Mutating a minibinder against an ArsR family regulator

The target is an ArsR family transcriptional regulator from Bacillota.

Target sequence: MDSNLEFQENIAPELYAKFFHGLSNPTRFKIVQSLLEKEMNVTELMDELGLKQAQVSNQLACLKWCGYVSTRQEGKFIYYQIKDERVREILNLATQLVNDNAHHISQCIRM

Starting minibinder: SIRDELLRMYETFKKELAAAAKKSAEAAQQVIDNFADEVDDRFPKLDQENLQLVMEMLEYGIPVFFAAQ

Predicted starting complex, target first:
């Protein structure tokens, strides 16, 4: 497992920042929340979130590229799902921290 | 056809993205967002085949295609 240590030692902080930035857009976060509940295609996400098709597709492109979601084809439809159980765990922990610190987070004008 | 128009829009998108990417990540993101808006304005209801094509254009088609050349 030396490759994991080499990645950690060679991974610049801006790469970690890009990874977390994938979730910092409220629309992308809402998409991820929806996908935590079930697999969804673009039309279902459009309807649930009140967004246009290319807007949804654009955000899914970011999420897929960053490793948050993956796809499965069923007939003519492409379904999106959370790619990895670790994404669920990150969001669960983030929810706990947000709940614990909601007052201060909501008051921060620097973000 | 819708596909032919999407491919023409894609050619313009590729040129604009390459130029914007030389300037900044913000400029590149603006080009991508504008392309998505244009697709939504012209073709609000694409069938699944064309929607997949737009997805490839937004995410993976450009870098994968150019890397393979």
């Amino acid at each position: 497992m030396d490759s994991n240590l080499e990645f950690q030692e060679n991974i610049a902080p801006e790469l970690y920042a890009k990874f977390f930035h994938g979730l910092s857009n409220p629309t992308r976060f809402k998409i991820v929340q929806s996908l935590l509940e079930k697999e969804m295609n673009v039309t279902e996400l459009m309807d649930e979130l009140g967004l246009k098709q290319a807007q949804v597709s654009n955000q899914l492109a970011c999420l897929k590229w960053c490793g948050y979601v993956s796809t499965r084809q069923e007939g003519k439809f492409i379904y999106y799902q959370i790619k990895d159980e670790r994404v669920r765990e990150i969001l669960n922990l983030a929810t706990q921290l947000v709940n614990d610190n909601a007052h201060h987070i909501s008051q921060c004008i620097r973000m | 056809s819708i596909r032919d128009e999407l491919l023409r829009m894609y050619e313009t998108f590729k040129k604009e993205l390459a130029a914007a990417a030389k300037k900044s990540a913000e400029a590149a993101q603006q080009v991508i967002d504008n392309f998505a808006d244009e697709v939504d304005d012209r073709f609000p209801k694409l069938d699944q085949e064309n929607l997949q094509l737009v997805m490839e254009m937004l995410e993976y088609g450009i870098p994968v295609f150019f890397a393979a050349q």

All structures and binding effects described here are computed predictions, and none has been tested by experiment.

The first step, I62Q in the binder's third helix, is predicted to be helpful. The isoleucine has no stable contact with the target, whereas glutamine rests against target residues A61, C62 and W65. Its longer, more flexible side chain probably reaches a surface that the branched isoleucine cannot. This design becomes the running best.

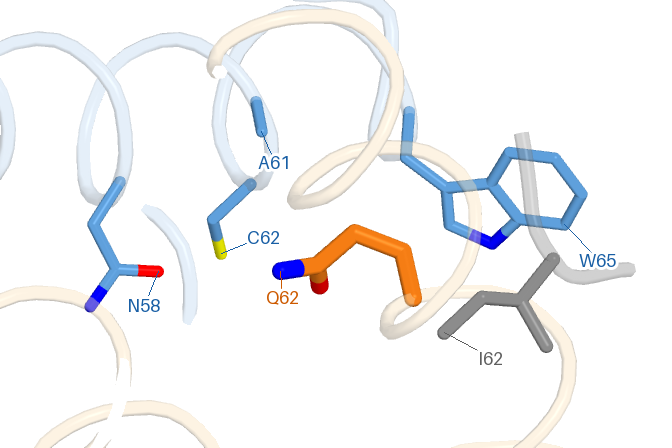
I62Q, with the old side chain in gray, the new one in orange, and target residues N58, A61, C62 and W65 in blue. In every panel, a dashed line is a polar contact in that particular model; a bond that most other predictions lack is treated as absent in the text.

With A36L, in the second helix, predicted affinity decreases. Alanine fits against the target's A54 and N58, while the leucine variant cannot be placed reliably. The likely reason is a lack of room for a larger side chain, and alanine stays.

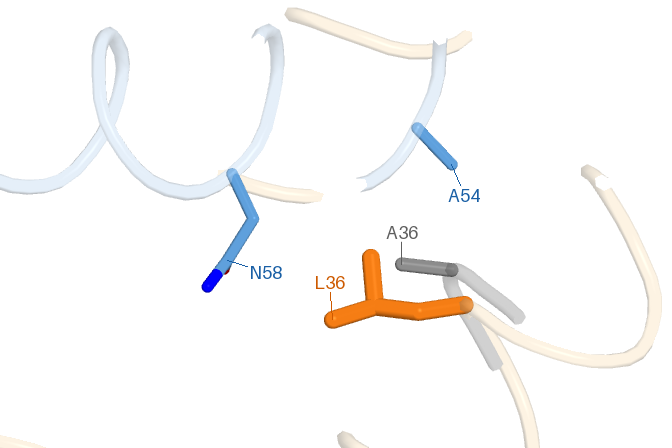
A36L beside target residues A54 and N58.

D40H, one turn along, is predicted to be very harmful and is dropped. The aspartate lies against target K52 and A54 and hydrogen bonds to the backbone of A54 and Q55. A small, negative carboxylate is a good partner for backbone NH groups near the start of a helix. Histidine gives no trustworthy binding pose, perhaps because its bulky, mostly neutral ring cannot take over that role.

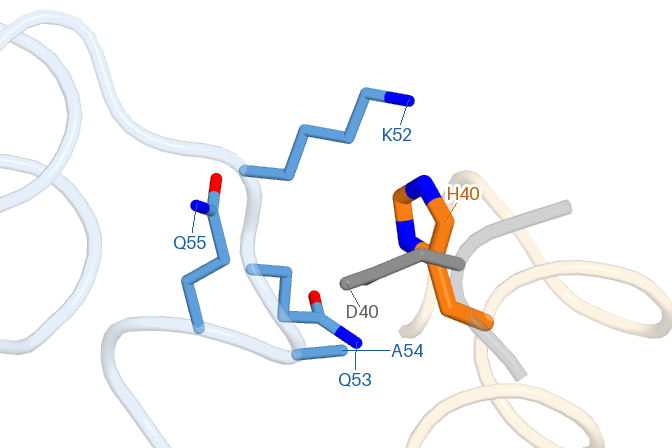
D40H with target residues K52, Q53, A54 and Q55.

F66V, near the end of the third helix, leaves predicted affinity about the same. Both side chains touch the target's W65, so this contact does not seem to require an aromatic ring. The running best keeps phenylalanine.

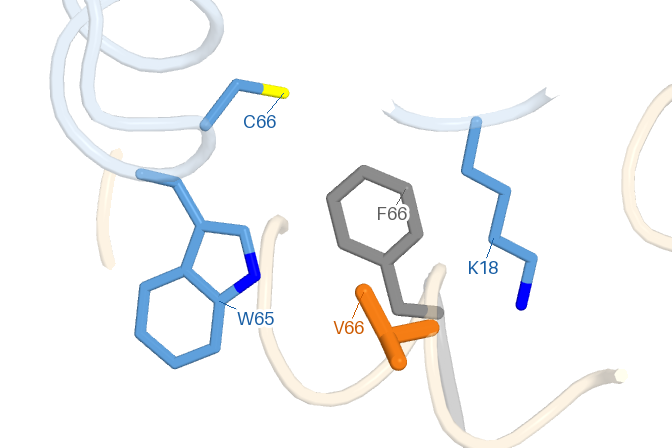
F66V with target residues K18, W65 and C66.

The next step, E59T in the third helix, is predicted to be harmful. Glutamate sits against target A61 and K64 and forms a salt bridge with the lysine. The short, neutral threonine only grazes A61, and the binder's Q62 also loses contact with target A61 and W65. Both reach and charge appear to matter, and E59 remains.

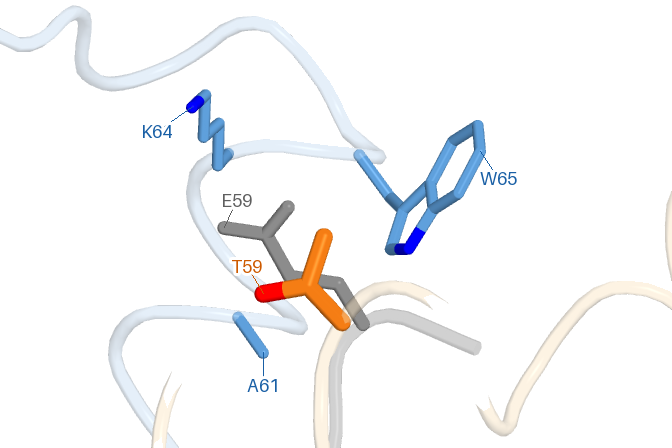
E59T near target residues A61, K64 and W65.

P63I, in the same helix, is predicted to be harmless but brings no gain. Isoleucine leans on target W65 just as proline does. Proline often strains a helix, yet simply replacing it is not enough here, and the mutation is not kept.

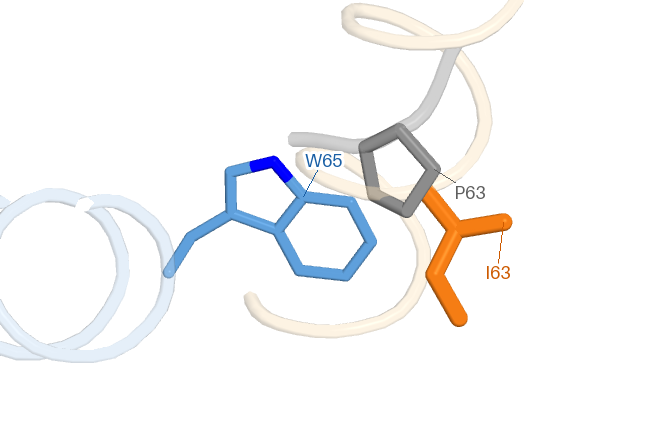
P63I beside target residue W65.

Predicted affinity decreases with L51V, early in the third helix. Leucine touches the target's V42 and Q53, but valine reaches only V42. The backbone hydrogen bonds from binder loop residues P44 and L46 to Q53 also disappear. This suggests that the longer leucine, which is retained, helps hold Q53 and the loop together.

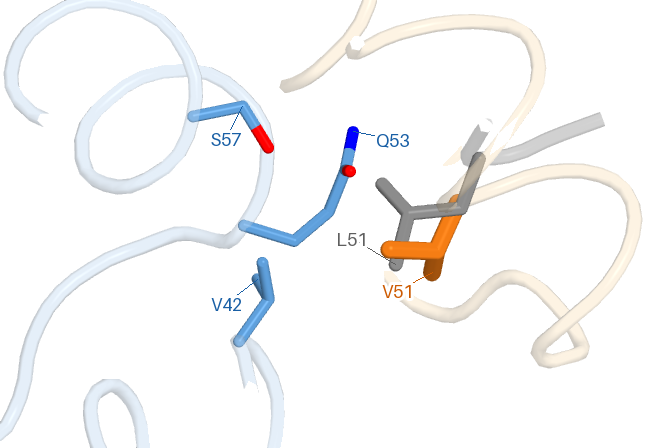
L51V with target residues V42, Q53 and S57.

Back in the second helix, D40L sharply decreases predicted affinity and is discarded. Leucine resembles aspartate in shape, but its side chain cannot hydrogen bond to the backbone of target A54 and Q55. That may be why the variant finds no convincing position on the target.

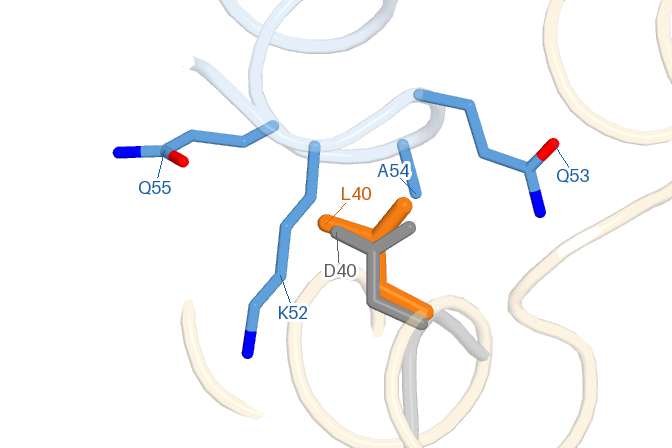
D40L overlaid on the earlier pose, with target residues K52, Q53, A54 and Q55.

F43Y, in the loop between the second and third helices, makes little difference to predicted affinity. Either residue hydrogen bonds to target Q53 through its backbone, so an extra hydroxyl on the ring presumably has little to add. The running best is unchanged.

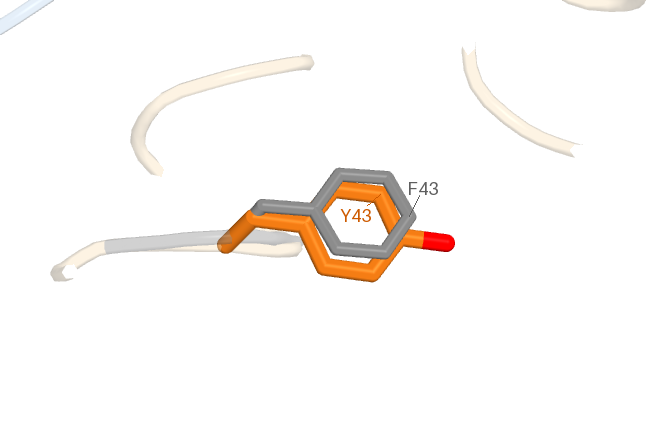
F43Y, with no target residue close enough to be drawn.

F66L, in the third helix, is predicted to be harmless. Like phenylalanine and valine, leucine lies against target W65, which supports the idea that several hydrophobic shapes will do. With no clear gain, it is not carried forward.

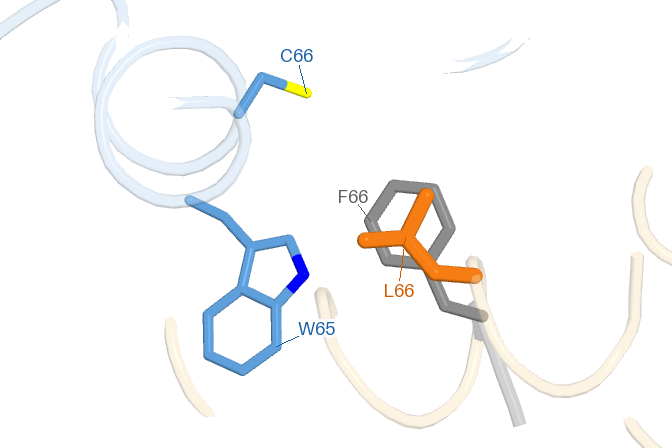
F66L beside target residues W65 and C66.

The loop mutation L46E is predicted to be strongly harmful. Leucine presses against target Q53 and hydrogen bonds to it through the backbone, while the glutamate variant's placement is uncertain. Glutamate has the same backbone groups, so the trouble probably comes from putting a charge where a hydrophobic side chain steadies the loop. L46 stays.

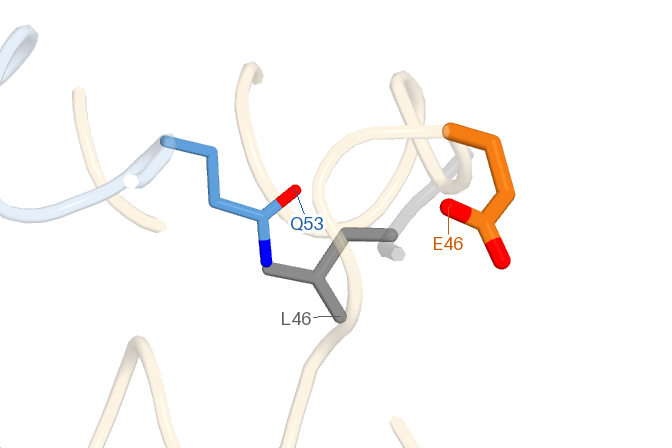
L46E overlaid on the earlier pose, with target residue Q53.

With Q52L, in the third helix, predicted affinity increases. Both residues contact the target's I78, but leucine is plausibly the better match for that hydrophobic side chain. Elsewhere, binder Q48 gains a hydrogen bond to the backbone of target K76, and binder F65 settles against target H21. Q52L joins I62Q in the running best.

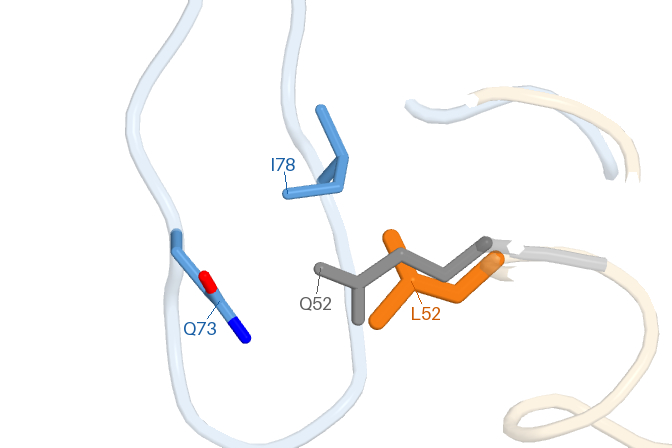
Q52L with target residues Q73 and I78.

E59R, farther along that helix, causes a large decrease in predicted affinity and is rejected. The salt bridge to target K64 gives way to a positive charge close to that lysine, and binder M55 loses contact with target I78. Repulsion would explain why reversing the charge appears more costly than removing it with threonine.

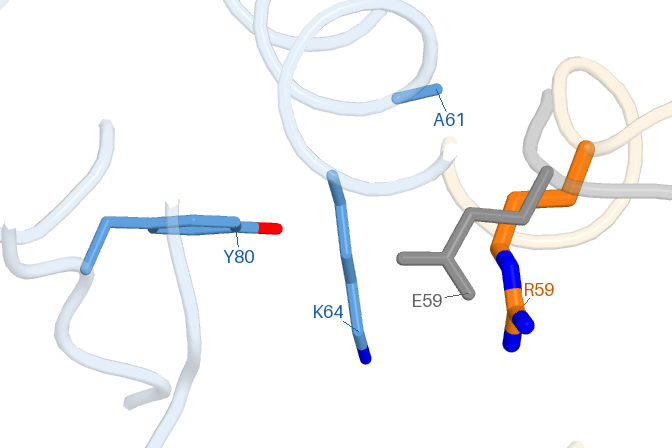
E59R near target residues A61, K64 and Y80.

Q48E, at the start of the third helix, is predicted to be harmful. Glutamate still lies against target K76 and F77, but the hydrogen bond to the K76 backbone is gone, as is the contact between binder F65 and target H21. An acid beside a lysine may look attractive, yet it lacks the amide NH that glutamine probably donates to the backbone. Q48 is kept.

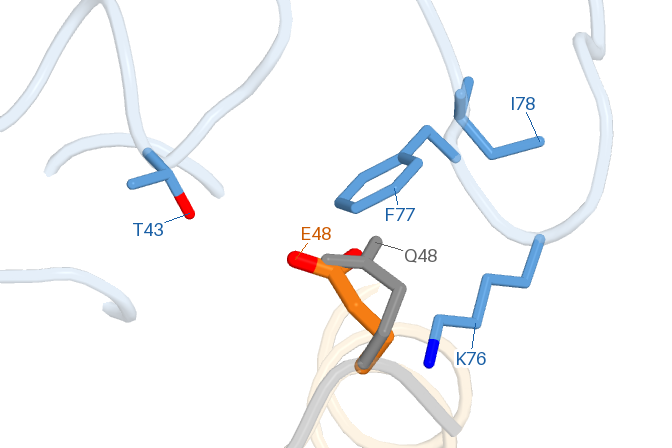
Q48E with target residues T43, K76, F77 and I78.

Predicted affinity decreases steeply with F65E, late in the third helix. The phenylalanine ring rests on target H21, whereas glutamate makes no lasting contact, and binder Q62 slips away from target A61. This spot seems to suit a nonpolar ring much better than an acid, and F65 remains.

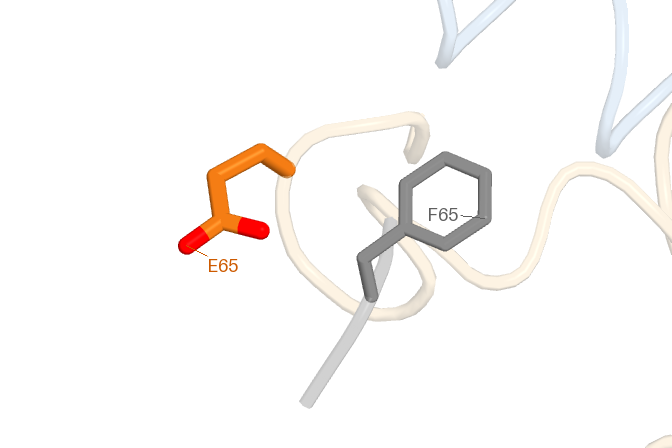
F65E, with the old binder overlaid on the new pose.

D41L, in the second helix, is predicted to be harmful and is set aside. Aspartate only brushes target K52, and leucine has no consistent partner on the target. The distant contact between binder F65 and target H21 is lost too. Attraction to the lysine may contribute, but the local contacts do not really explain the result.

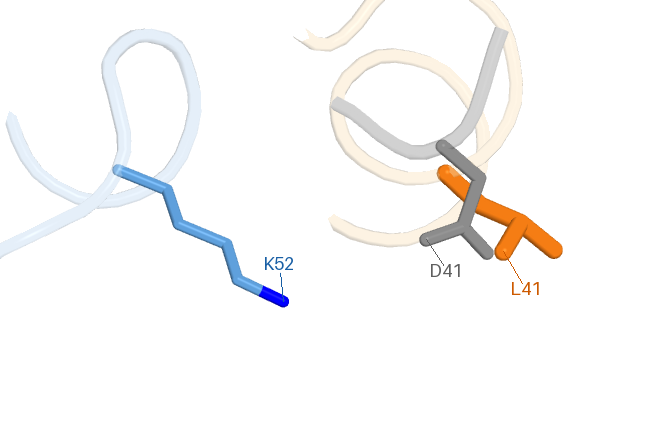
D41L near target residue K52.

Next door, D40S greatly decreases predicted affinity. In the running best, aspartate hydrogen bonds to the backbone of target Q53, A54 and Q55, and with serine no dependable pose emerges. Serine is small and polar, so bulk alone cannot account for the results at this position. Histidine, leucine and serine all lack the carboxylate, which is the likeliest common cause. D40 stays.

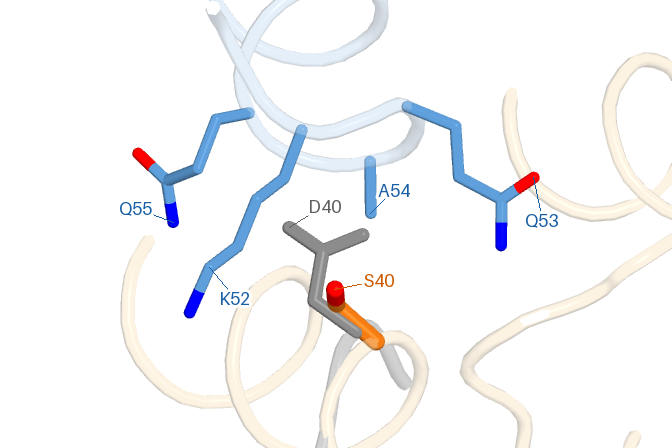
D40S overlaid on the earlier pose, with target residues K52, Q53, A54 and Q55.

P63Q, in the third helix, is predicted to be very helpful and is adopted. In the running best, proline no longer makes steady contact with the target. Glutamine lies against target W65, and the backbone of binder E59 gains a hydrogen bond to that tryptophan. Removing proline may let the helix adjust, but isoleucine brings no gain in the earlier design, so glutamine itself or the presence of Q52L probably matters too.

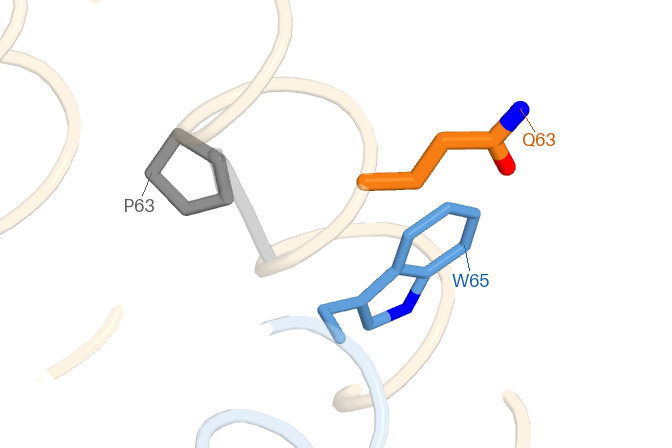
P63Q beside target residue W65, with the old binder overlaid on the new pose.

The best design overall carries Q52L, I62Q and P63Q. Its interface is modeled with confidence, and its predicted affinity is far higher than that of the starting design.

Final minibinder: SIRDELLRMYETFKKELAAAAKKSAEAAQQVIDNFADEVDDRFPKLDQENLLLVMEMLEYGQQVFFAAQ

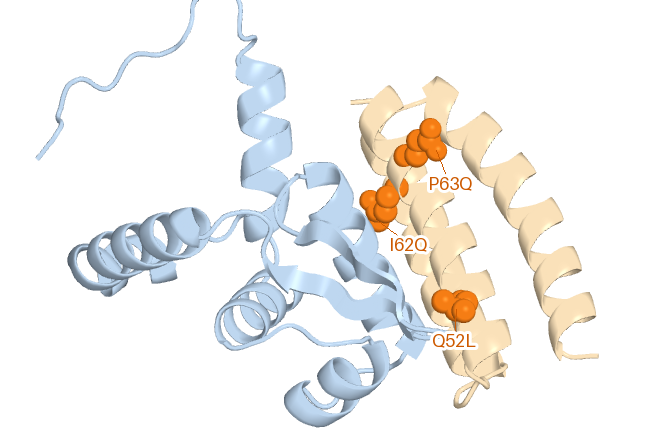
The final complex, with the target in pale blue, the binder in pale orange and the mutated side chains as orange spheres.

Against this target, the predictions favor an aspartate at binder position 40, facing the target backbone around A54 and Q55. They also favor a small residue at 36, aspartate over leucine at 41, and leucines at 46 and 51 against target Q53. Farther across the interface, they prefer glutamine at binder position 48 for the backbone of target K76, leucine at 52 for target I78, and glutamate at 59 for target K64.

Around the target's W65, the predictions favor glutamines at binder positions 62 and 63, with phenylalanine at 65 resting on target H21. Binder positions 43 and 66 look more tolerant, at least of the aromatic or hydrophobic replacements tried in an earlier design. The changes to avoid in the binder are losing the carboxylate at 40, adding bulk at 36, shortening 51, placing an acid at 46, 48 or 65, and removing or reversing the negative charge at 59.